A nanobody against Trichoplax SPRY domain-containing SOCS box protein 3

A tyrosine on one strand of the target, SPRY domain-containing SOCS box protein 3 from Trichoplax, marks the site where the starting nanobody gathers the hydrophobic side chains of its CDR3 loop. Every structure and every effect on binding described here is a computed prediction, not a measurement.

Target sequence: MVATCAIGPIQEAFPDNWTWNIDDKSPDVELCSRREGAYFYTDPVIDSTGTAAVRGSKGFDRGLHYWEVTLCEPTFGSSVMVGVGTKKAKLRTNNYEYIDILGTDCESWGLNYKGYLFHNGRPTKFTDTFYAGTTIGVLLDMNVGKLSYFKNGSFLGTAFDDLLDINSELYPMIASTAAESEMQLGIRGSKFVSLEDLCRRTVRRYVDYANIDKLCLPQPIRNELKVL

Starting nanobody: QVKLEESGGGLVQAGGSLRLSCAASERLSSSAAMAWFRQAPGAEREFVAVIIWGNGKTYYADSVKGRFTISRDNAKVTVYLQMNNLKREDTAVYFCAVGSGKIPRILDILYAYWGQGTQVTVSS

Predicted structure:
Amino acid sequence: MVATCAIGPIQEAFPDNWTWNIDDKSPDVELCSRREGAYFYTDPVIDSTGTAAVRGSKGFDRGLHYWEVTLCEPTFGSSVMVGVGTKKAKLRTNNYEYIDILGTDCESWGLNYKGYLFHNGRPTKFTDTFYAGTTIGVLLDMNVGKLSYFKNGSFLGTAFDDLLDINSELYPMIASTAAESEMQLGIRGSKFVSLEDLCRRTVRRYVDYANIDKLCLPQPIRNELKVL
Amino acid sequence: QVKLEESGGGLVQAGGSLRLSCAASERLSSSAAMAWFRQAPGAEREFVAVIIWGNGKTYYADSVKGRFTISRDNAKVTVYLQMNNLKREDTAVYFCAVGSGKIPRILDILYAYWGQGTQVTVSS
């Protein structure tokens, strides 16, 4: 590549090393595997409030973000959820309750293992029940305000499409009512629209292919415009 | 650091066939994934097909299912894309990419290494 004028593939390389946040969880979550594993001890005999949750260490207010959560060997429970929430999203209940905590109000959005979506307390059937061994992929597009899910690499669809109405960062979240359940954070990736990329796409919108070489721009930049 | 070299592109009439190749500079782990993406002029880069290196599991974009076949040659560390019944809509630069994965993944942000691309042009 020509160093000063070379612009490689537009997308940014996969940067992320965020983990579950040890300082932003309910007390009945134990983090392991360098904070990538979360163990839920919601046993009613031992001090649980019935529903446990944790937030990721990084919030997103722009860009495209993807992460995977693998459901390890869960025990029986009424709710196991993967989703997103603001910093204000609830991590536990005040009373001993087994609930679908992600999406109980306007501060969070979740998919439970029975295949239901939750936001503002409203369940919506979205996909079939999934079980231990399933890897759930989460795609958060804060450029257009969409949250989408994958099951073992297969696209399930867009779950929510109104997330730009939120005036807040959104954090990855997981929750469980299943005693001794475990979830493992997997691959993570992010893509941002760089200022350079925005400029190139704006130029390409107003200049058709035949006229790109008439621009007073360096040849490497003209070459990049030709492949947009 | 993996370097990728695509070849096999060119001009073909609609209904014709081409076979693309992508050779990797180094051996790949059994959990690596090799994929093809394509980008038409003025469009976003889109997923075409992926193969898991170790077990040969494949996945295809809906627009190419039944027409394209991805395969591998472990000894040559090479992935192939057999493209049959080509349409004008298949005209694009085709890119080979490598990432990690136990499962097929269709998002380009999950692939770390990319080739320079090879042009495929389908004429009427």
């Amino acid at each position: 590549m020509v160093a000063t004028c070379a612009i490689g593939p537009i997308q940014e390389a996969f940067p992320d090393n965020w983990t579950w946040n040890i300082d932003d969880k309910s007390p009945d979550v134990e983090l392991c595997s360098r904070r990538e594993g979360a163990y839920f001890y919601t046993d009613p005999v031992i001090d649980s409030t019935g529903t446990a949750a944790v937030r990721g260490s990084k919030g997103f207010d722009r860009g495209l973000h993807y992460w995977e959560v693998t459901l390890c060997e869960p025990t029986f429970g009424s709710s196991v959820m993967v989703g997103v929430g603001t910093k204000k999203a609830k991590l536990r209940t005040n009373n001993y309750e087994y609930i679908d905590i992600l999406g109980t109000d306007c501060e969070s959005w979740g998919l439970n293992y029975k295949g239901y979506l939750f936001h503002n307390g409203r369940p919506t059937k979205f996909t079939d029940t999934f079980y231990a061994g399933t890897t759930i992929g989460v795609l958060l597009d804060m450029n257009v305000g969409k949250l989408s899910y994958f099951k073992n690499g297969s696209f399930l669809g867009t779950a929510f499409d109104d997330l730009l109405d939120i005036n807040s960062e959104l954090y990855p979240m997981i929750a469980s009512t299943a005693a001794e359940s475990e979830m493992q954070l997997g691959i993570r990736g992010s893509k941002f629209v760089s200022l350079e990329d925005l400029c190139r796409r704006t130029v390409r919108r107003y200049v058709d292919y035949a006229n790109i070489d008439k621009l007073c721009l360096p040849q490497p930049i003209r070459n990049e415009l030709k492949v947009l | 650091q993996v370097k990728l070299e695509e070849s096999g592109g060119g001009l073909v009439q609609a209904g014709g066939s081409l076979r693309l190749s992508c050779a990797a500079s180094e051996r790949l782990s059994s959990s690596a994934a090799m994929a093809w993406f394509r980008q038409a002029p003025g469009a976003e880069r889109e997923f075409v097909a992926v193969i898991i290196w170790g077990n040969g599991k494949t996945y295809y974009a809906d627009s190419v299912k039944g027409r394209f076949t991805i395969s591998r040659d472990n000894a040559k560390v090479t992935v192939y894309l057999q493209m049959n019944n080509l349409k004008r809509e298949d005209t694009a630069v085709y890119f080979c990419a490598v990432g990690s994965g136990k499962i097929p993944r269709i998002l380009d942000i999950l692939y770390a290494y990319w080739g320079q691309g090879t042009q495929v042009t389908v004429s009427s």

Residues are numbered sequentially along each chain, not by an antibody scheme. The target's tyrosine is Tyr66, and the binder's Leu107, Ile109 and Leu110 all rest against it. Binder Arg105 forms a salt bridge with target Glu68, as does the framework's Glu44 with target Arg201. Each candidate is made from the running best, initially the starting design, and compared with it.

The first candidate, Ile109 to Thr in CDR3, is predicted to be worse than the running best. The isoleucine lies against the target's Leu64, Tyr66 and Lys191, whereas the threonine variant cannot be placed reliably. A smaller side chain bearing a hydroxyl probably suits this largely nonpolar patch poorly. Ile109 stays.

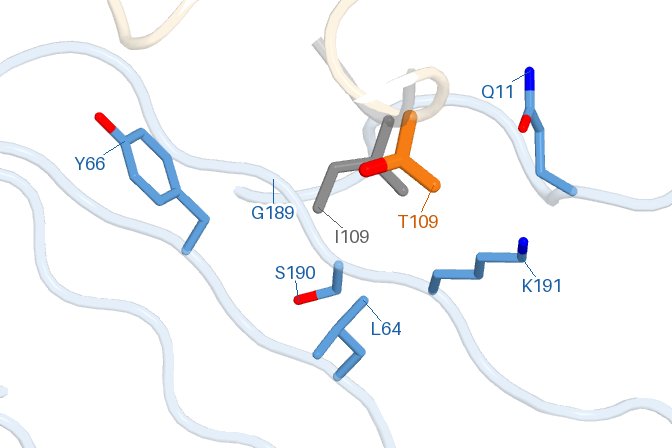
Ile109 to Thr is laid onto the earlier pose, with the old side chain gray, the new one orange and target residues, including Leu64, Tyr66 and Lys191, blue. Here and below, any dashes link polar atoms that lie close in one sampled model; only those that persist from model to model count as bonds in the text.

For Lys102 to Asn in CDR3, the model expects binding to rise. Neither side chain keeps a steady hold on the target, so any effect is presumably indirect. The binder shifts, bringing its Ile103 against target Thr135 and its Ile109 against target Ala13. This candidate becomes the running best.

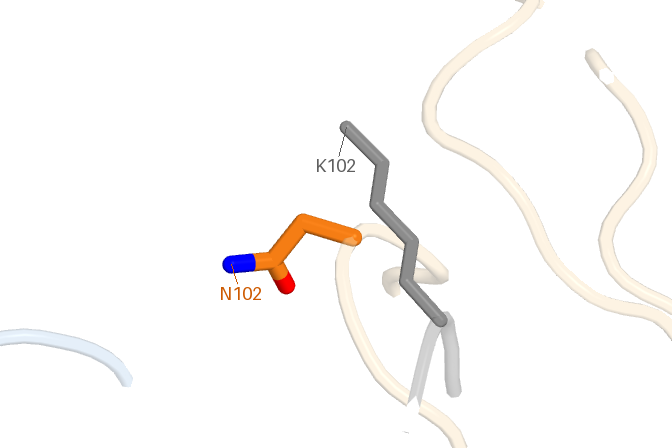
Lys102 to Asn is shown with no target residue near enough to draw.

With Ser100 to Leu and Leu110 to Val both made in CDR3, the binder is predicted to hold the target far more loosely. Ser100 only grazes target Ile187, while Leu110 sits against both Tyr66 and Ile187; after the replacements, no dependable pose emerges. Valine may fall short of that surface, or leucine may crowd its edge, but the two effects cannot be separated. Both replacements are dropped.

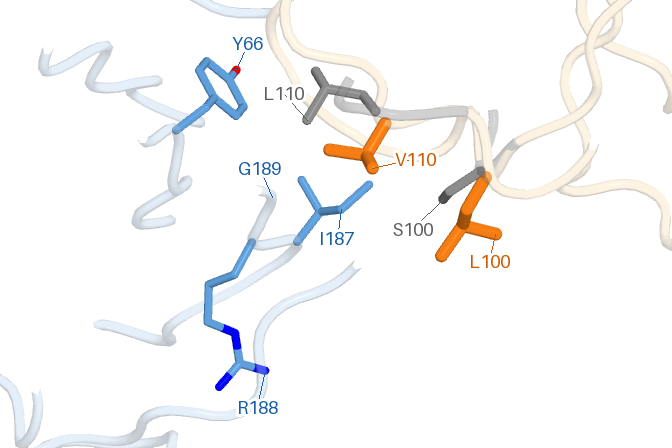
Ser100 to Leu and Leu110 to Val are overlaid on the earlier pose beside target Tyr66 and Ile187.

Set against the running best, Ile103 to Leu is computed to be about equivalent. Either side chain at this CDR3 position leans on the target's Thr135 and Asn152, which suggests that the spot tolerates a change in branching. The running best keeps Ile103.

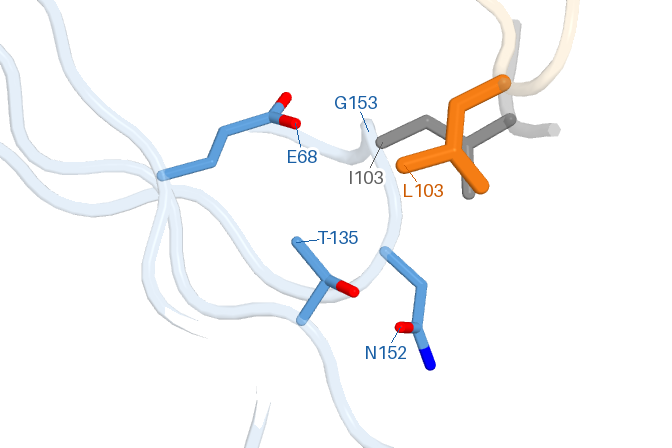
Ile103 to Leu appears with target Glu68, Thr135, Asn152 and Gly153.

For Leu107 to Tyr, binding is expected to fall sharply. This CDR3 leucine nestles among the target's Tyr66, Leu139 and Phe150, and the tyrosine variant finds no convincing position on the target. A larger, rigid ring with a polar tip probably fits badly in this hydrophobic cluster. Leu107 is retained.

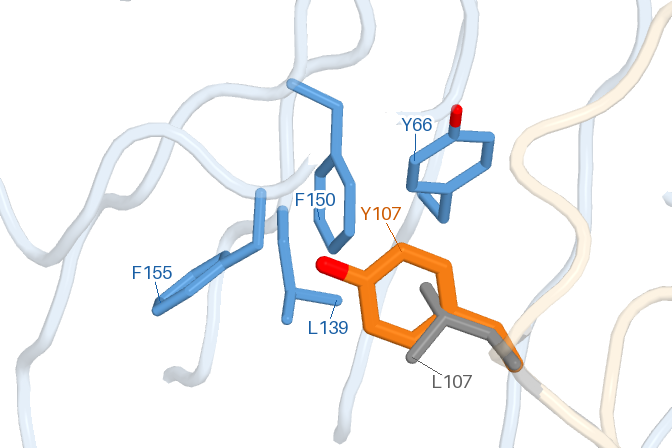
Leu107 to Tyr is laid onto the earlier pose among target Tyr66, Leu139, Phe150 and Phe155.

Once Ser100 to Arg is made, the modelled binder holds the target about as before. The pose moves, but arginine, like serine, merely brushes target Ile187. Since a long side chain is tolerated here, suspicion for the earlier paired loss leans toward Leu110 to Val, though without proof. Ser100 stays.

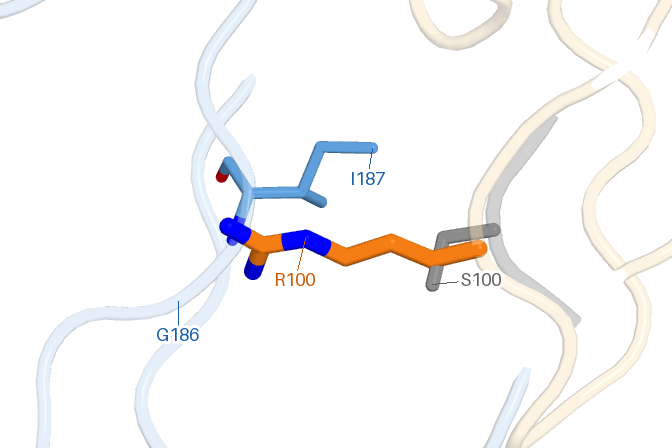
Ser100 to Arg is shown next to target Gly186 and Ile187.

The candidate Arg105 to Ser comes out far worse than the running best in the prediction. This CDR3 arginine pairs with target Glu68 and also lies along Ile187. With serine, the binder's placement becomes uncertain, plausibly because a short, neutral side chain supplies neither the charge nor the reach. The replacement is discarded.

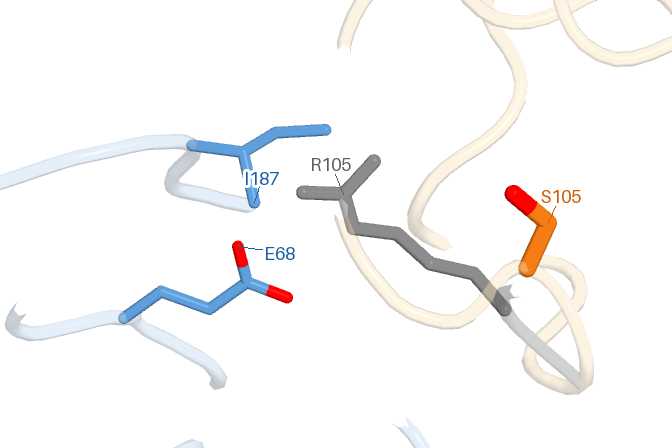
Arg105 to Ser is overlaid on the earlier pose with target Glu68 and Ile187.

For Ile109 to Leu, the model expects stronger binding. In a shifted pose, leucine keeps the contacts with target Leu64 and Lys191 and trades Ala13 for Gly189. It is as nonpolar as isoleucine but branches farther from the backbone, which may let it settle into the space over the glycine. Leu109 joins Asn102 in the running best.

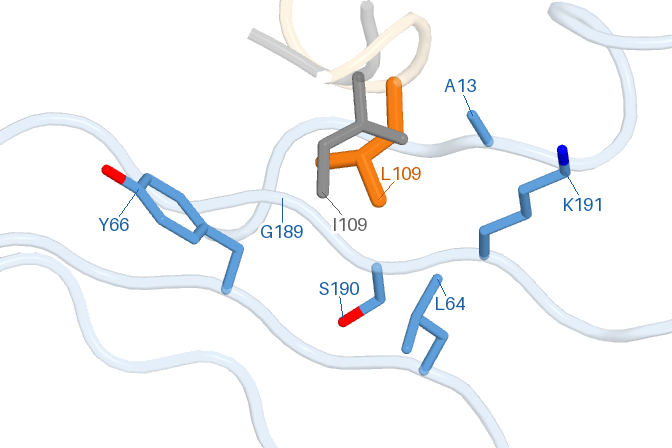
Ile109 to Leu is shown among target residues including Ala13, Leu64, Gly189 and Lys191.

With Arg105 to Phe in place, the binder is predicted to grip more loosely. The salt bridge to target Glu68 and the contact with Ile187 disappear, and the ring finds no lasting partner. As the pose moves, binder Pro104 meets target Tyr66, Phe150 and Gly153, while binder Ile103 leaves Thr135 and Asn152. The new packing apparently does not repay these losses, and Arg105 stays.

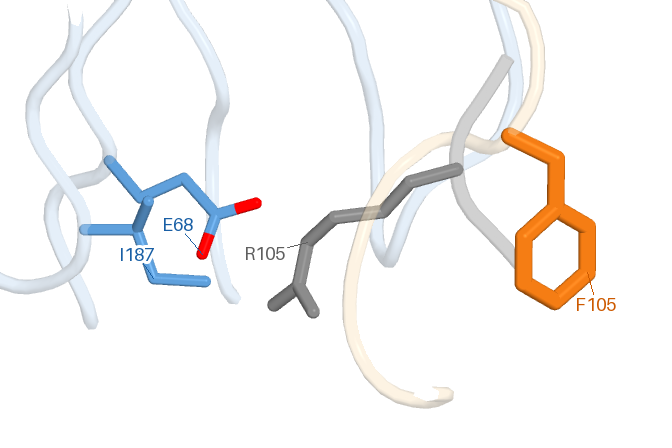
Arg105 to Phe appears beside target Glu68 and Ile187.

Compared with the running best, Pro104 to Gly is predicted to be far worse. This CDR3 proline only skims target Asn152 and Gly153, and glycine still skims Gly153, so direct contacts explain little. Proline restricts the backbone, and glycine may let the loop lose a useful shape. The altered pose brings binder Leu109 onto target Tyr66 but also puts framework Arg45 near the like charge of target Lys191. Pro104 is kept.

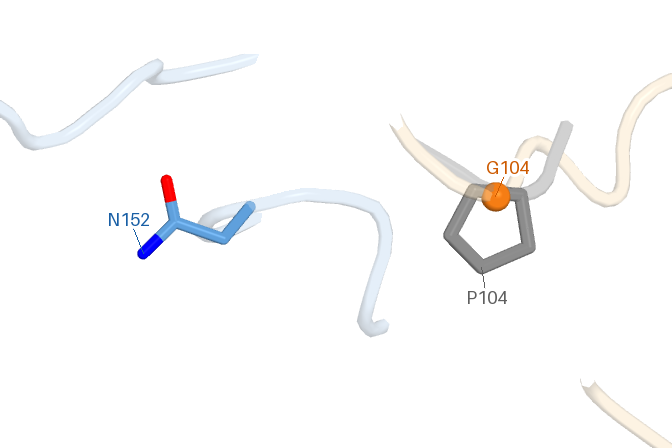
Pro104 to Gly is shown near target Asn152.

For Arg105 to Val, the model expects binding to drop steeply. Valine has no stable contact to replace those with target Glu68 and Ile187. Binder Pro104 again moves onto target Tyr66, Phe150 and Gly153, and Ile103 again loses its partners; this time binder Ile106 also leaves Phe150. Hydrophobicity seems a poor substitute for arginine's charge and length, and the running best is unchanged.

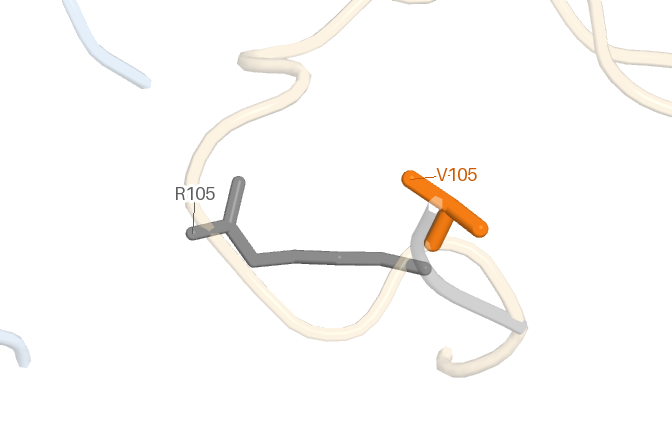
Arg105 to Val is shown with the old binder laid onto the new pose and no target residue close enough to draw.

Once Asn102 to Gly and Arg105 to Phe are combined, predicted binding is far weaker. Asn102 has no steady contact to lose, but the arginine that engages target Glu68 and Ile187 is gone, and no trustworthy pose remains. Phenylalanine alone costs less, so glycine appears to add harm in this setting, perhaps by loosening the loop. Neither is carried forward.

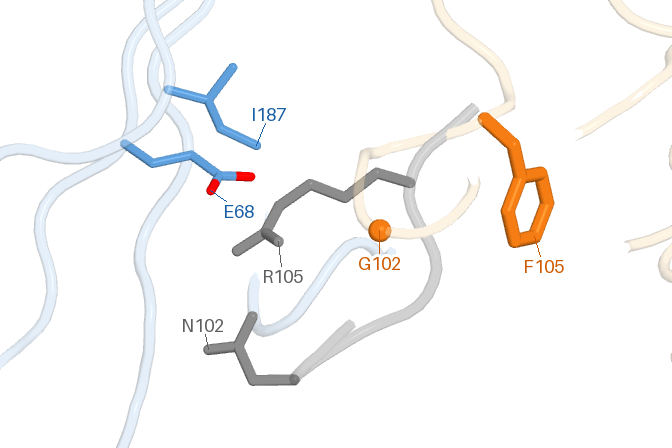
Asn102 to Gly and Arg105 to Phe appear with target Glu68 and Ile187.

Relative to the running best, Asp108 to Gly is computed to be far worse. This CDR3 aspartate forms a salt bridge with target Lys191, and the glycine variant has no well-defined placement. Both the lost charge pair and a more flexible backbone could contribute. Asp108 stays.

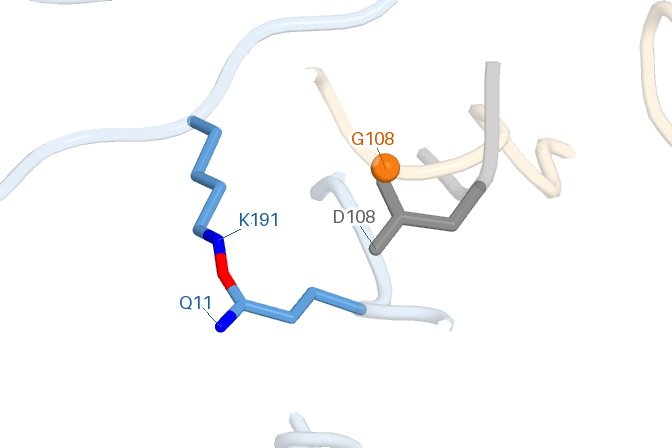
Asp108 to Gly is shown with target Gln11 and Lys191.

For Ile106 to Val together with Leu109 to Phe, both in CDR3, the model expects binding to rise. The pose shifts, and valine rests on target Phe150 as isoleucine does. Phenylalanine keeps leucine's contacts with target Leu64, Gly189 and Lys191 and extends to Ala13, Tyr66 and Ser190. The ring's wider coverage is a plausible explanation, although neither replacement is tested alone. Both are carried forward.

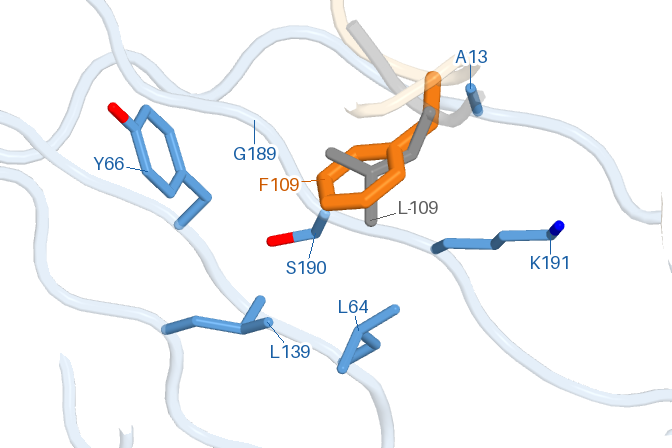
Leu109 to Phe is shown among target Ala13, Leu64, Tyr66, Leu139, Gly189, Ser190 and Lys191.

This last candidate is the overall best, differing from the start by Lys102 to Asn, Ile106 to Val and Ile109 to Phe. Its predicted binding is far better than the starting design's, and its interface is modelled with moderate confidence.

Final nanobody: QVKLEESGGGLVQAGGSLRLSCAASERLSSSAAMAWFRQAPGAEREFVAVIIWGNGKTYYADSVKGRFTISRDNAKVTVYLQMNNLKREDTAVYFCAVGSGNIPRVLDFLYAYWGQGTQVTVSS

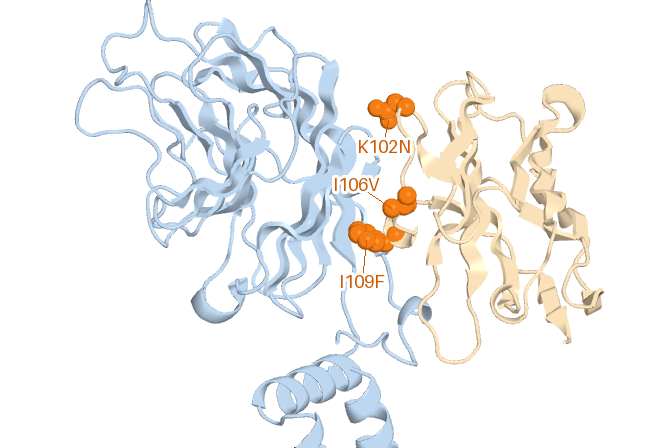
The whole final complex has the target in pale blue, the binder in pale orange and the side chains that differ from the start as orange spheres.

The predictions favor a CDR3 that covers the target's strands around Tyr66 with nonpolar side chains. On the binder, that means leucine at 107 against target Leu139 and Phe150, probably leucine at 110 against Ile187, and a sizeable hydrophobic residue at 109, with phenylalanine doing best when accompanied by Val106. Binder position 103 accepts isoleucine or leucine. Salt bridges flank this patch, from binder Arg105 to target Glu68 and from binder Asp108 to target Lys191. The binder's Asn102 and Pro104 are favored despite little direct contact, possibly because they shape the loop. The predictions argue against neutral replacements for Arg105, threonine at 109, tyrosine at 107, glycine at 104 or 108, and the pairing of Leu100 with Val110.